# Nanobody variants against a YafO family toxin

The target is a YafO family toxin from a type II toxin-antitoxin system of Enterobacterales. The binding site is mostly helical, with an adjoining strand and a few loop residues.

Target sequence: MIRVSITEALKADPTARHFATLLARCLSNISTSPLLGARGGFERNRDSVAAGIEKFHVRMPGDDPWPNYAPMSRRTSNNFLVFARHFYNDEYFQILAIVSPSAHQRIDAMLPAIIELAESTFIEISDDELEALDNFTI

Starting nanobody sequence: QWQLVESGGGLVQAGGSLRLSCTASGFIVSDYITGWYRQTAGNEREWVAFILPDGLTSYADSVKGRFTISRDNAKNTVYLQMNSLKPEDTAVYYCAALDLSSGEISWGQGTPVTVSS

Modelled complex:
Amino acid sequence: MIRVSITEALKADPTARHFATLLARCLSNISTSPLLGARGGFERNRDSVAAGIEKFHVRMPGDDPWPNYAPMSRRTSNNFLVFARHFYNDEYFQILAIVSPSAHQRIDAMLPAIIELAESTFIEISDDELEALDNFTI
Amino acid sequence: QWQLVESGGGLVQAGGSLRLSCTASGFIVSDYITGWYRQTAGNEREWVAFILPDGLTSYADSVKGRFTISRDNAKNTVYLQMNSLKPEDTAVYYCAALDLSSGEISWGQGTPVTVSS
Repeated sequence: MIRVSITEALKADPTARHFATLLARCLSNISTSPLLGARGGFERNRDSVAAGIEKFHVRMPGDDPWPNYAPMSRRTSNNFLVFARHFYNDEYFQILAIVSPSAHQRIDAMLPAIIELAESTFIEISDDELEALDNFTI
Repeated sequence: QWQLVESGGGLVQAGGSLRLSCTASGFIVSDYITGWYRQTAGNEREWVAFILPDGLTSYADSVKGRFTISRDNAKNTVYLQMNSLKPEDTAVYYCAALDLSSGEISWGQGTPVTVSS
């Protein structure tokens, strides 16, 4: 069962909580969402790849919808939902940041902090610690 | 409305020490990732050190063991203690606060540090 938590600094943010629900369903292959688009990493940043940092392109309020026929891989935006996969437990993920607007312009300056956050607080914590997080499911 | 004000920069000989201070207004520093970046002429701004809301610290490899970041929550202030300074540490140092809910970075005005050989 896919489990999605939110980093402490965003834990009470309603937008982050809504995306945690959507991400859990999407990663479980239960449903897609009109708010979640292309999934990818930050390939030019080796430390982010090593830390398992990924993003979804997302729609924010006021954004135009993607065409219904566009495959998920081509649904791009200037808003990133940034998350990490746990080092060895592939059912656990954590939302680390929402970068919006101008995500492509902002992300490179943010990545060192996001990577450090993930590595110090999520990537290598134990199974018991993972289970103790406020996880969103299905 | 957010403001970050740096102080403590200056000229110092190699091997010397400086302490930078960054006082924030308009927000509580312990609610955000805060820290320091630096920039040399003609180059991109690079991160130096961060302190997380829970107090965990991280450093760029080039300064590890020589620089220490700390925070005084009562004064809403972040410090960078810079020891064993080298000429390659010469840069303008910027205090920064990072908002994870938007990806926005608030910058200070910068404080120049010159390390002479």

Residues are numbered sequentially along each chain, not by an antibody scheme. All structures and binding outcomes here are computed, and none is measured.

In the starting design, the binder's CDR2 and framework meet the target's helical stretch from Ala109 to Leu117. CDR3 contacts target Leu10, Arg106 and Met110 and pairs with the backbone around Ile98. Each variant edits the template, the best binder so far, and is compared with it.

## 1. Gly103Asn

Binder Gly103, in CDR3, forms a backbone hydrogen bond with target Ile98. Replacing it with asparagine is expected to reduce affinity greatly. The variant cannot be placed reliably on the target, possibly because a side chain crowds the paired backbones.

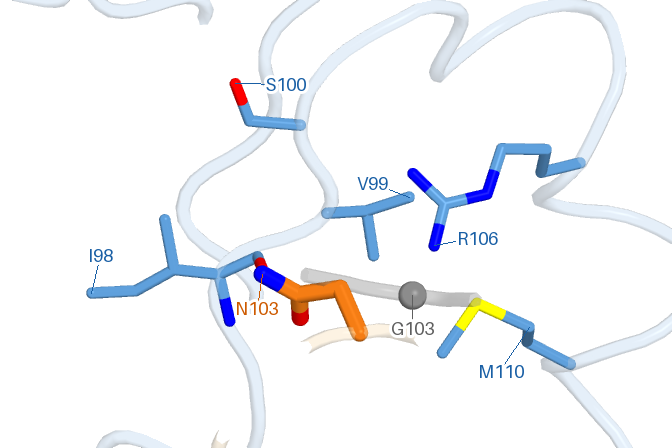
Gly103Asn near target Ile98, Arg106 and Met110, with the old side chain gray, the new one orange and target residues blue. Only one of the repeated predictions is pictured each time, with dashes for its possible hydrogen bonds; the text counts only contacts that most of the models share.

## 2. Gly103Glu

Glutamate replaces the same glycine bonded to target Ile98. Predicted binding is sharply reduced, and the binding mode is uncertain. Any attraction to nearby target Arg106 apparently fails to offset the loss of glycine.

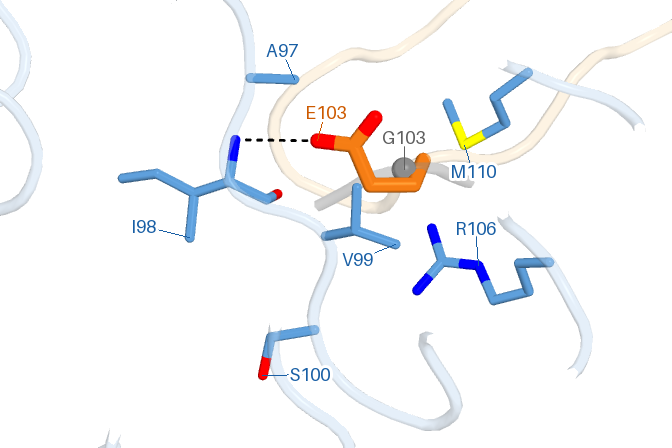
Gly103Glu with target Ile98, Val99, Arg106 and Met110.

## 3. Ser101Met

This edit lengthens CDR3 Ser101, which only grazes target Leu10, Asp13 and Ile98. The variant ranks far lower. No dependable complex is modelled, but methionine may be too bulky for this part of the loop.

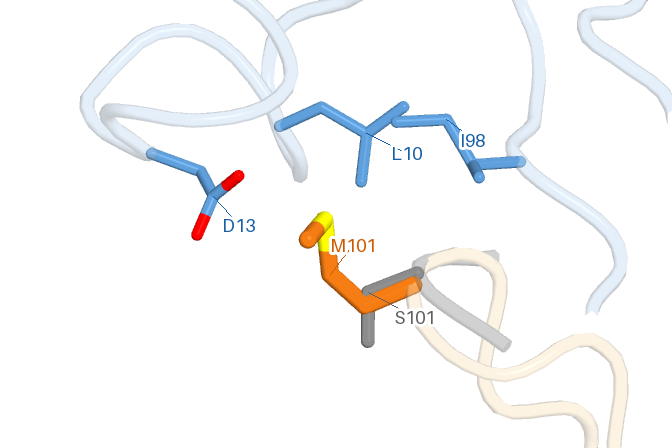
Ser101Met beside target Leu10, Asp13 and Ile98.

## 4. Asp99Ser

Serine replaces CDR3 Asp99, which has marginal contact with target Met110. Predicted binding is improved, and the variant becomes the template. Ser99 is just as peripheral, but neighboring binder Leu100 gains contact with target Leu117. Removing a charge beside a hydrophobic patch may help the loop settle there.

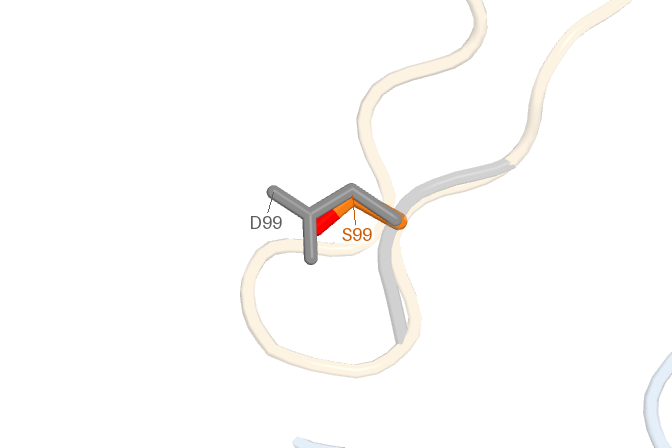
Asp99Ser, with no target residue close enough to be drawn.

## 5. Gly103Gln

In the new template, binder Gly103 lies loosely against target Ile98, Val99, Arg106 and Met110. With glutamine there, the nanobody is predicted to bind much more weakly. Its placement is unresolved, and the similar behavior of neutral and charged replacements suggests a problem of space or backbone shape.

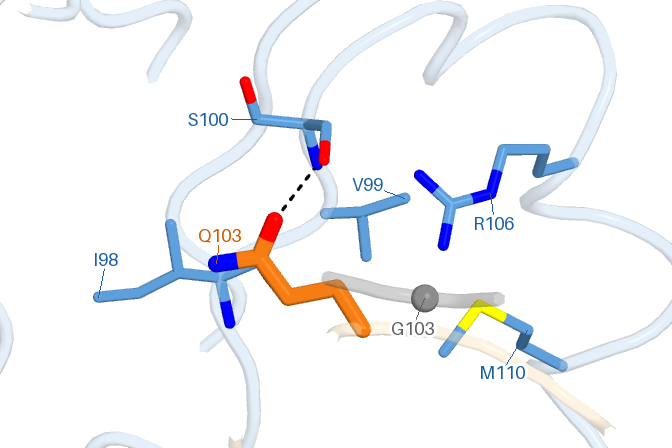
Gly103Gln with target Ile98, Val99, Arg106 and Met110.

## 6. Leu100Val

CDR3 Leu100 rests against target Leu10, Ala97 and Leu117, and its backbone bonds to that of Ile98. The predicted effect of valine is strongly negative, with no trustworthy bound structure. Valine is also hydrophobic, but it is shorter and branches nearer the backbone, so it probably cannot fill the same space.

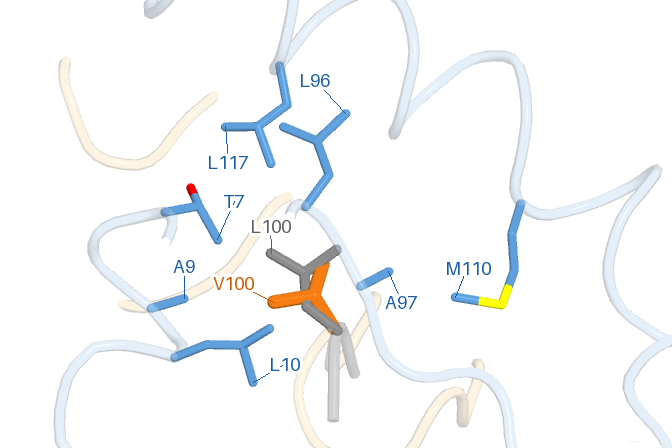
Leu100Val among target Leu10, Ala97, Met110 and Leu117.

## 7. Leu52Tyr

Tyrosine replaces CDR2 Leu52, which contacts target Leu117. The edit is expected to enhance affinity and joins Asp99Ser in the template.

Tyr52 keeps the Leu117 contact and adds a hydrogen bond to the backbone of target Ala113. Elsewhere, binder Ser58 loses its hydrogen bond to target Glu116, and binder Leu100 its contact with target Leu117. A ring that covers nonpolar surface while its hydroxyl reaches the helix backbone seems to outweigh these losses.

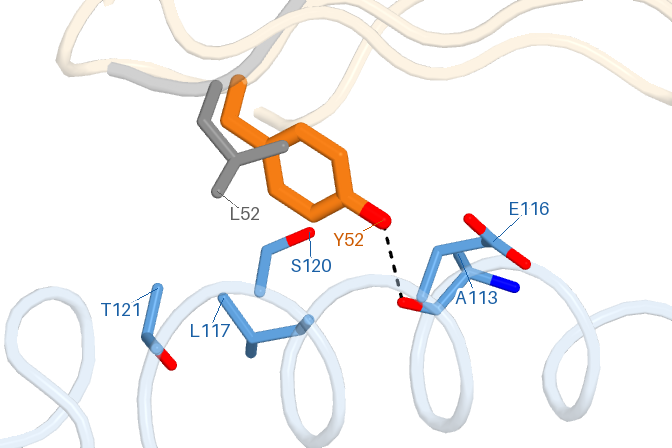
Leu52Tyr with target Ala113, Glu116, Leu117 and Ser120.

## 8. Ser101Pro

Proline takes the place of binder Ser101, which lightly touches target Leu10, Asp13 and Ile98. The variant ranks far below the template, and its contacts cannot be assigned. Proline restricts the backbone and may distort the segment where binder Leu100 and Ser102 bond to the target strand.

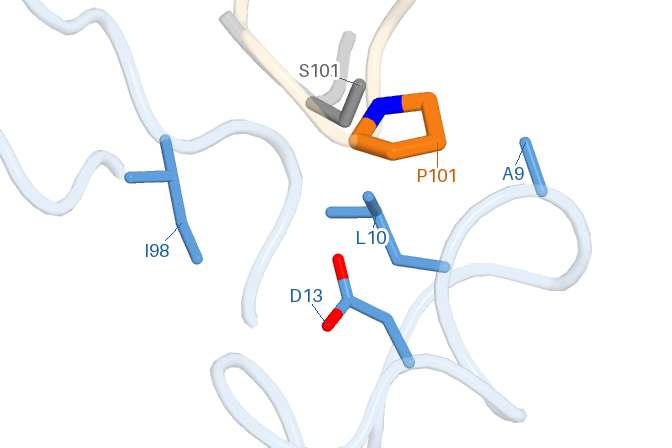
Ser101Pro near target Ala9, Leu10, Asp13 and Ile98.

## 9. Phe50Tyr

This edit adds a hydroxyl to CDR2 Phe50, whose ring lies on target Pro112 and Ala113. Predicted binding is greatly reduced. The variant has no well-defined position on the target, perhaps because the hydroxyl is hard to accommodate against the helix.

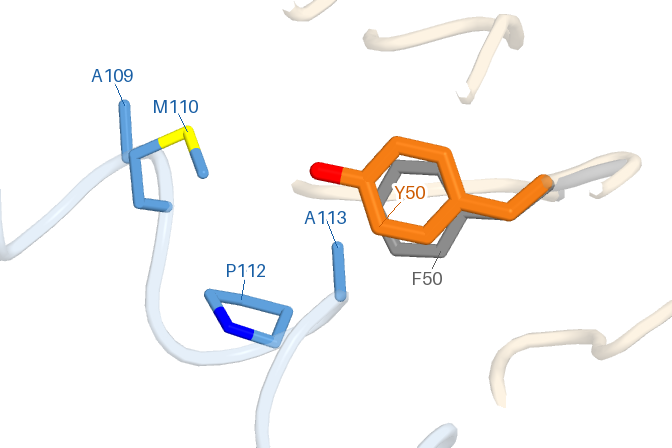
Phe50Tyr laid onto the template's pose, with target Ala109, Met110, Pro112 and Ala113.

## 10. Ser58Val

CDR2 Ser58 touches target Glu116 but no longer hydrogen-bonds to it. The valine variant is predicted to bind more tightly and becomes the template. Val58 retains the contact, while binder Tyr52 gains a hydrogen bond to the backbone of target Leu117. Valine may fit the aliphatic part of the glutamate better and subtly reposition CDR2.

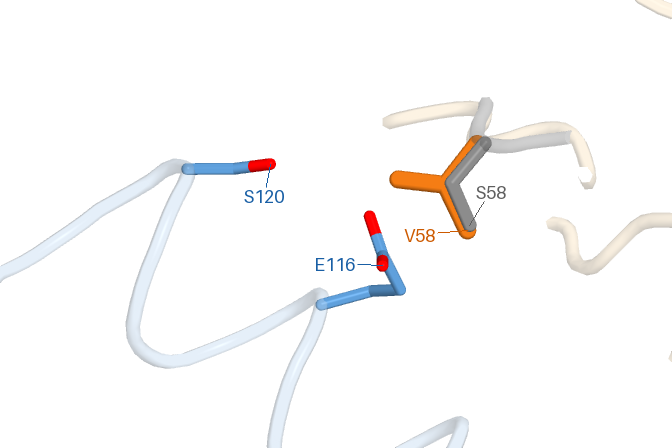
Ser58Val beside target Glu116 and Ser120.

## 11. Phe50Tyr

The same edit recurs, now with Val58 present and binder Phe50 still against target Pro112 and Ala113. The predicted effect is again strongly negative. Tyr50 keeps these contacts and bonds to the Ala113 backbone, but binder Tyr52 loses its bond to target Leu117. The hydroxyl may disturb the fit of CDR2 in either template, so a new hydrogen bond need not be a net gain.

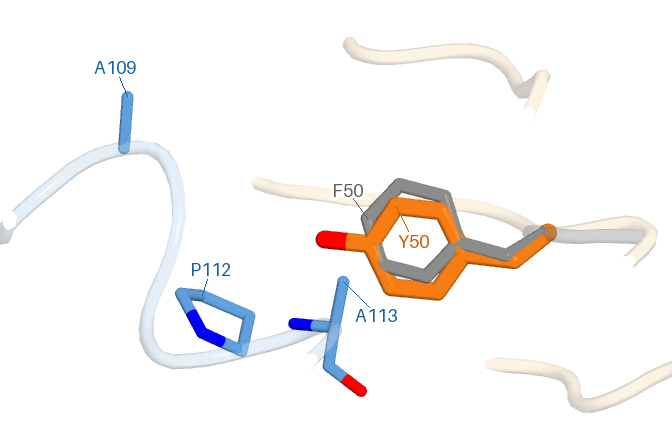
Phe50Tyr with target Ala109, Pro112 and Ala113.

## 12. Ser101Glu

Glutamate replaces binder Ser101 at the fringe of target Leu10, Asp13 and Ile98. It is expected to reduce affinity substantially. Glu101 reaches target Leu10 but brings its negative charge close to Asp13. Repulsion probably contributes, although the methionine and proline results suggest a broader need for a small residue that preserves the loop's shape.

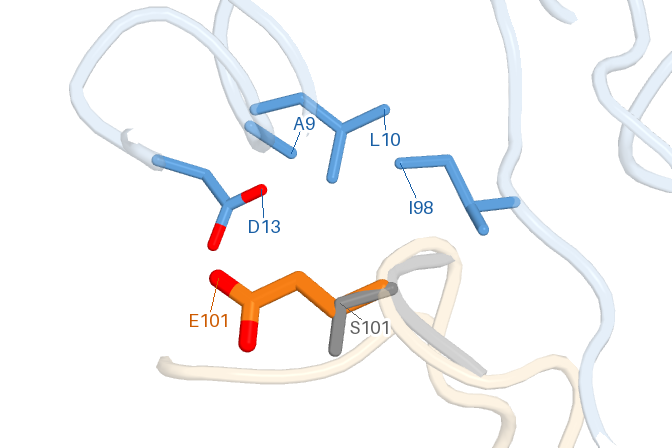
Ser101Glu near target Ala9, Leu10, Asp13 and Ile98.

## 13. Gly103Ala

Alanine adds a methyl group to binder Gly103, which in this template bonds to the backbone of target Ile98. The variant ranks far lower and yields no credible complex. That even a methyl is disfavored suggests very tight spacing, or backbone angles that only glycine adopts easily.

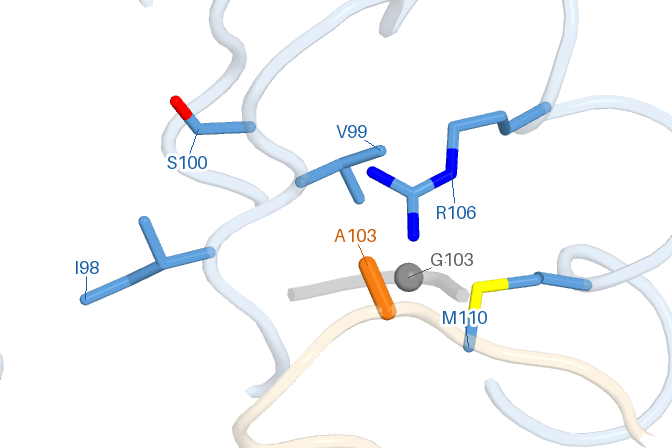
Gly103Ala with target Ile98, Val99, Arg106 and Met110.

## 14. Tyr52Leu

Binder Tyr52 leans on target Leu117 and bonds to the backbones of Ala113 and Leu117. When the starting leucine is restored, predicted binding is greatly reduced. Leu52 keeps the hydrophobic contact but cannot make the hydrogen bonds, which points to the hydroxyl as a likely source of tyrosine's advantage.

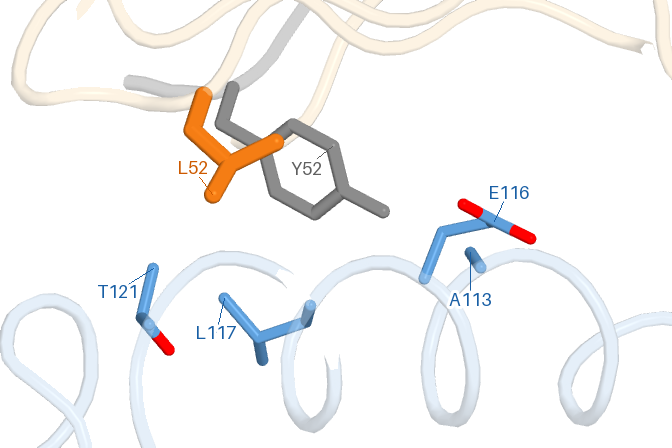
Tyr52Leu with target Ala113, Glu116, Leu117 and Thr121.

## 15. Gly103Trp

Tryptophan replaces binder Gly103 at its backbone link to target Ile98. The variant is predicted to bind far more weakly, and its orientation is uncertain. This is consistent with a position that has no room for a side chain.

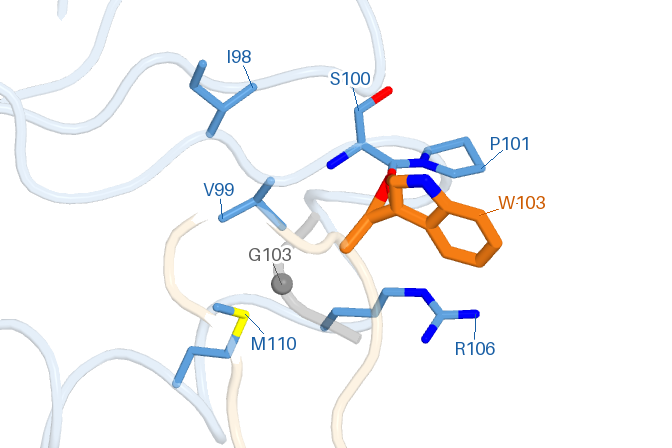
Gly103Trp among target Ile98, Ser100, Pro101, Arg106 and Met110.

## 16. Tyr52Trp

This edit changes the aromatic group of binder Tyr52, which engages target Ala113 and Leu117. The variant ranks far lower, with no reliable interface to inspect. The larger indole probably cannot reproduce tyrosine's fit or the placement of its hydroxyl.

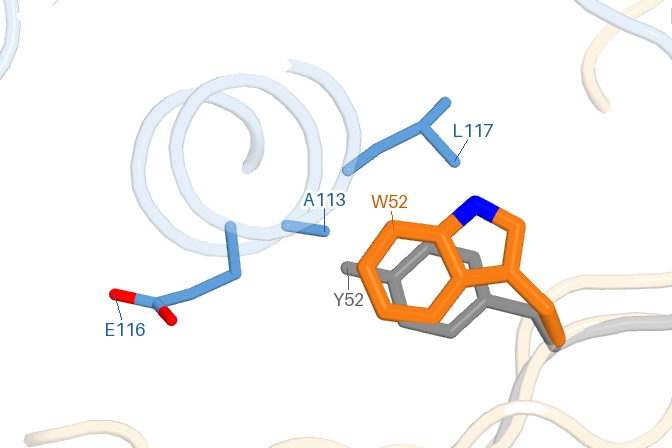
Tyr52Trp laid onto the template's pose, with target Ala113, Glu116 and Leu117.

## Final design and target preferences

The best design is variant 10, which carries Leu52Tyr/Ser58Val/Asp99Ser. It ranks far higher than the start, and its interface is predicted with confidence.

Final sequence: QWQLVESGGGLVQAGGSLRLSCTASGFIVSDYITGWYRQTAGNEREWVAFIYPDGLTVYADSVKGRFTISRDNAKNTVYLQMNSLKPEDTAVYYCAALSLSSGEISWGQGTPVTVSS

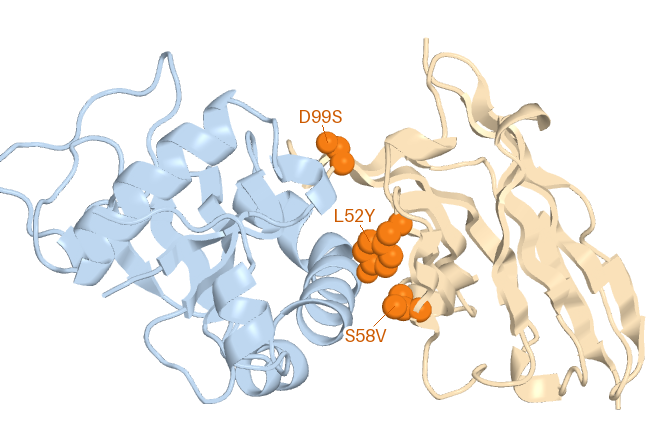
The final complex, with the target pale blue, the binder pale orange and the side chains of Leu52Tyr/Ser58Val/Asp99Ser as orange spheres.

Along the target helix, the predictions favor hydrophobic coverage with well-placed hydrogen bonds. Binder position 50 prefers phenylalanine to tyrosine over target Pro112 and Ala113. Position 52 prefers tyrosine, which reaches the helix backbone, to leucine or tryptophan, and with Tyr52 present, position 58 prefers valine to serine. Binder Ile33, Tyr37, Trp47, Leu56, Leu98 and Ile105 also contact this helix, though no variant tests them.

At the target strand, the predictions favor a CDR3 that pairs with Ile98 through the backbones of binder Leu100, Ser102 and Gly103. This goes with serine rather than aspartate at 99, the reach of leucine at 100, a small serine at 101 and glycine at 103. The modelled results argue against shortening Leu100, against bulk, proline or negative charge at 101, and against every side chain tried at 103.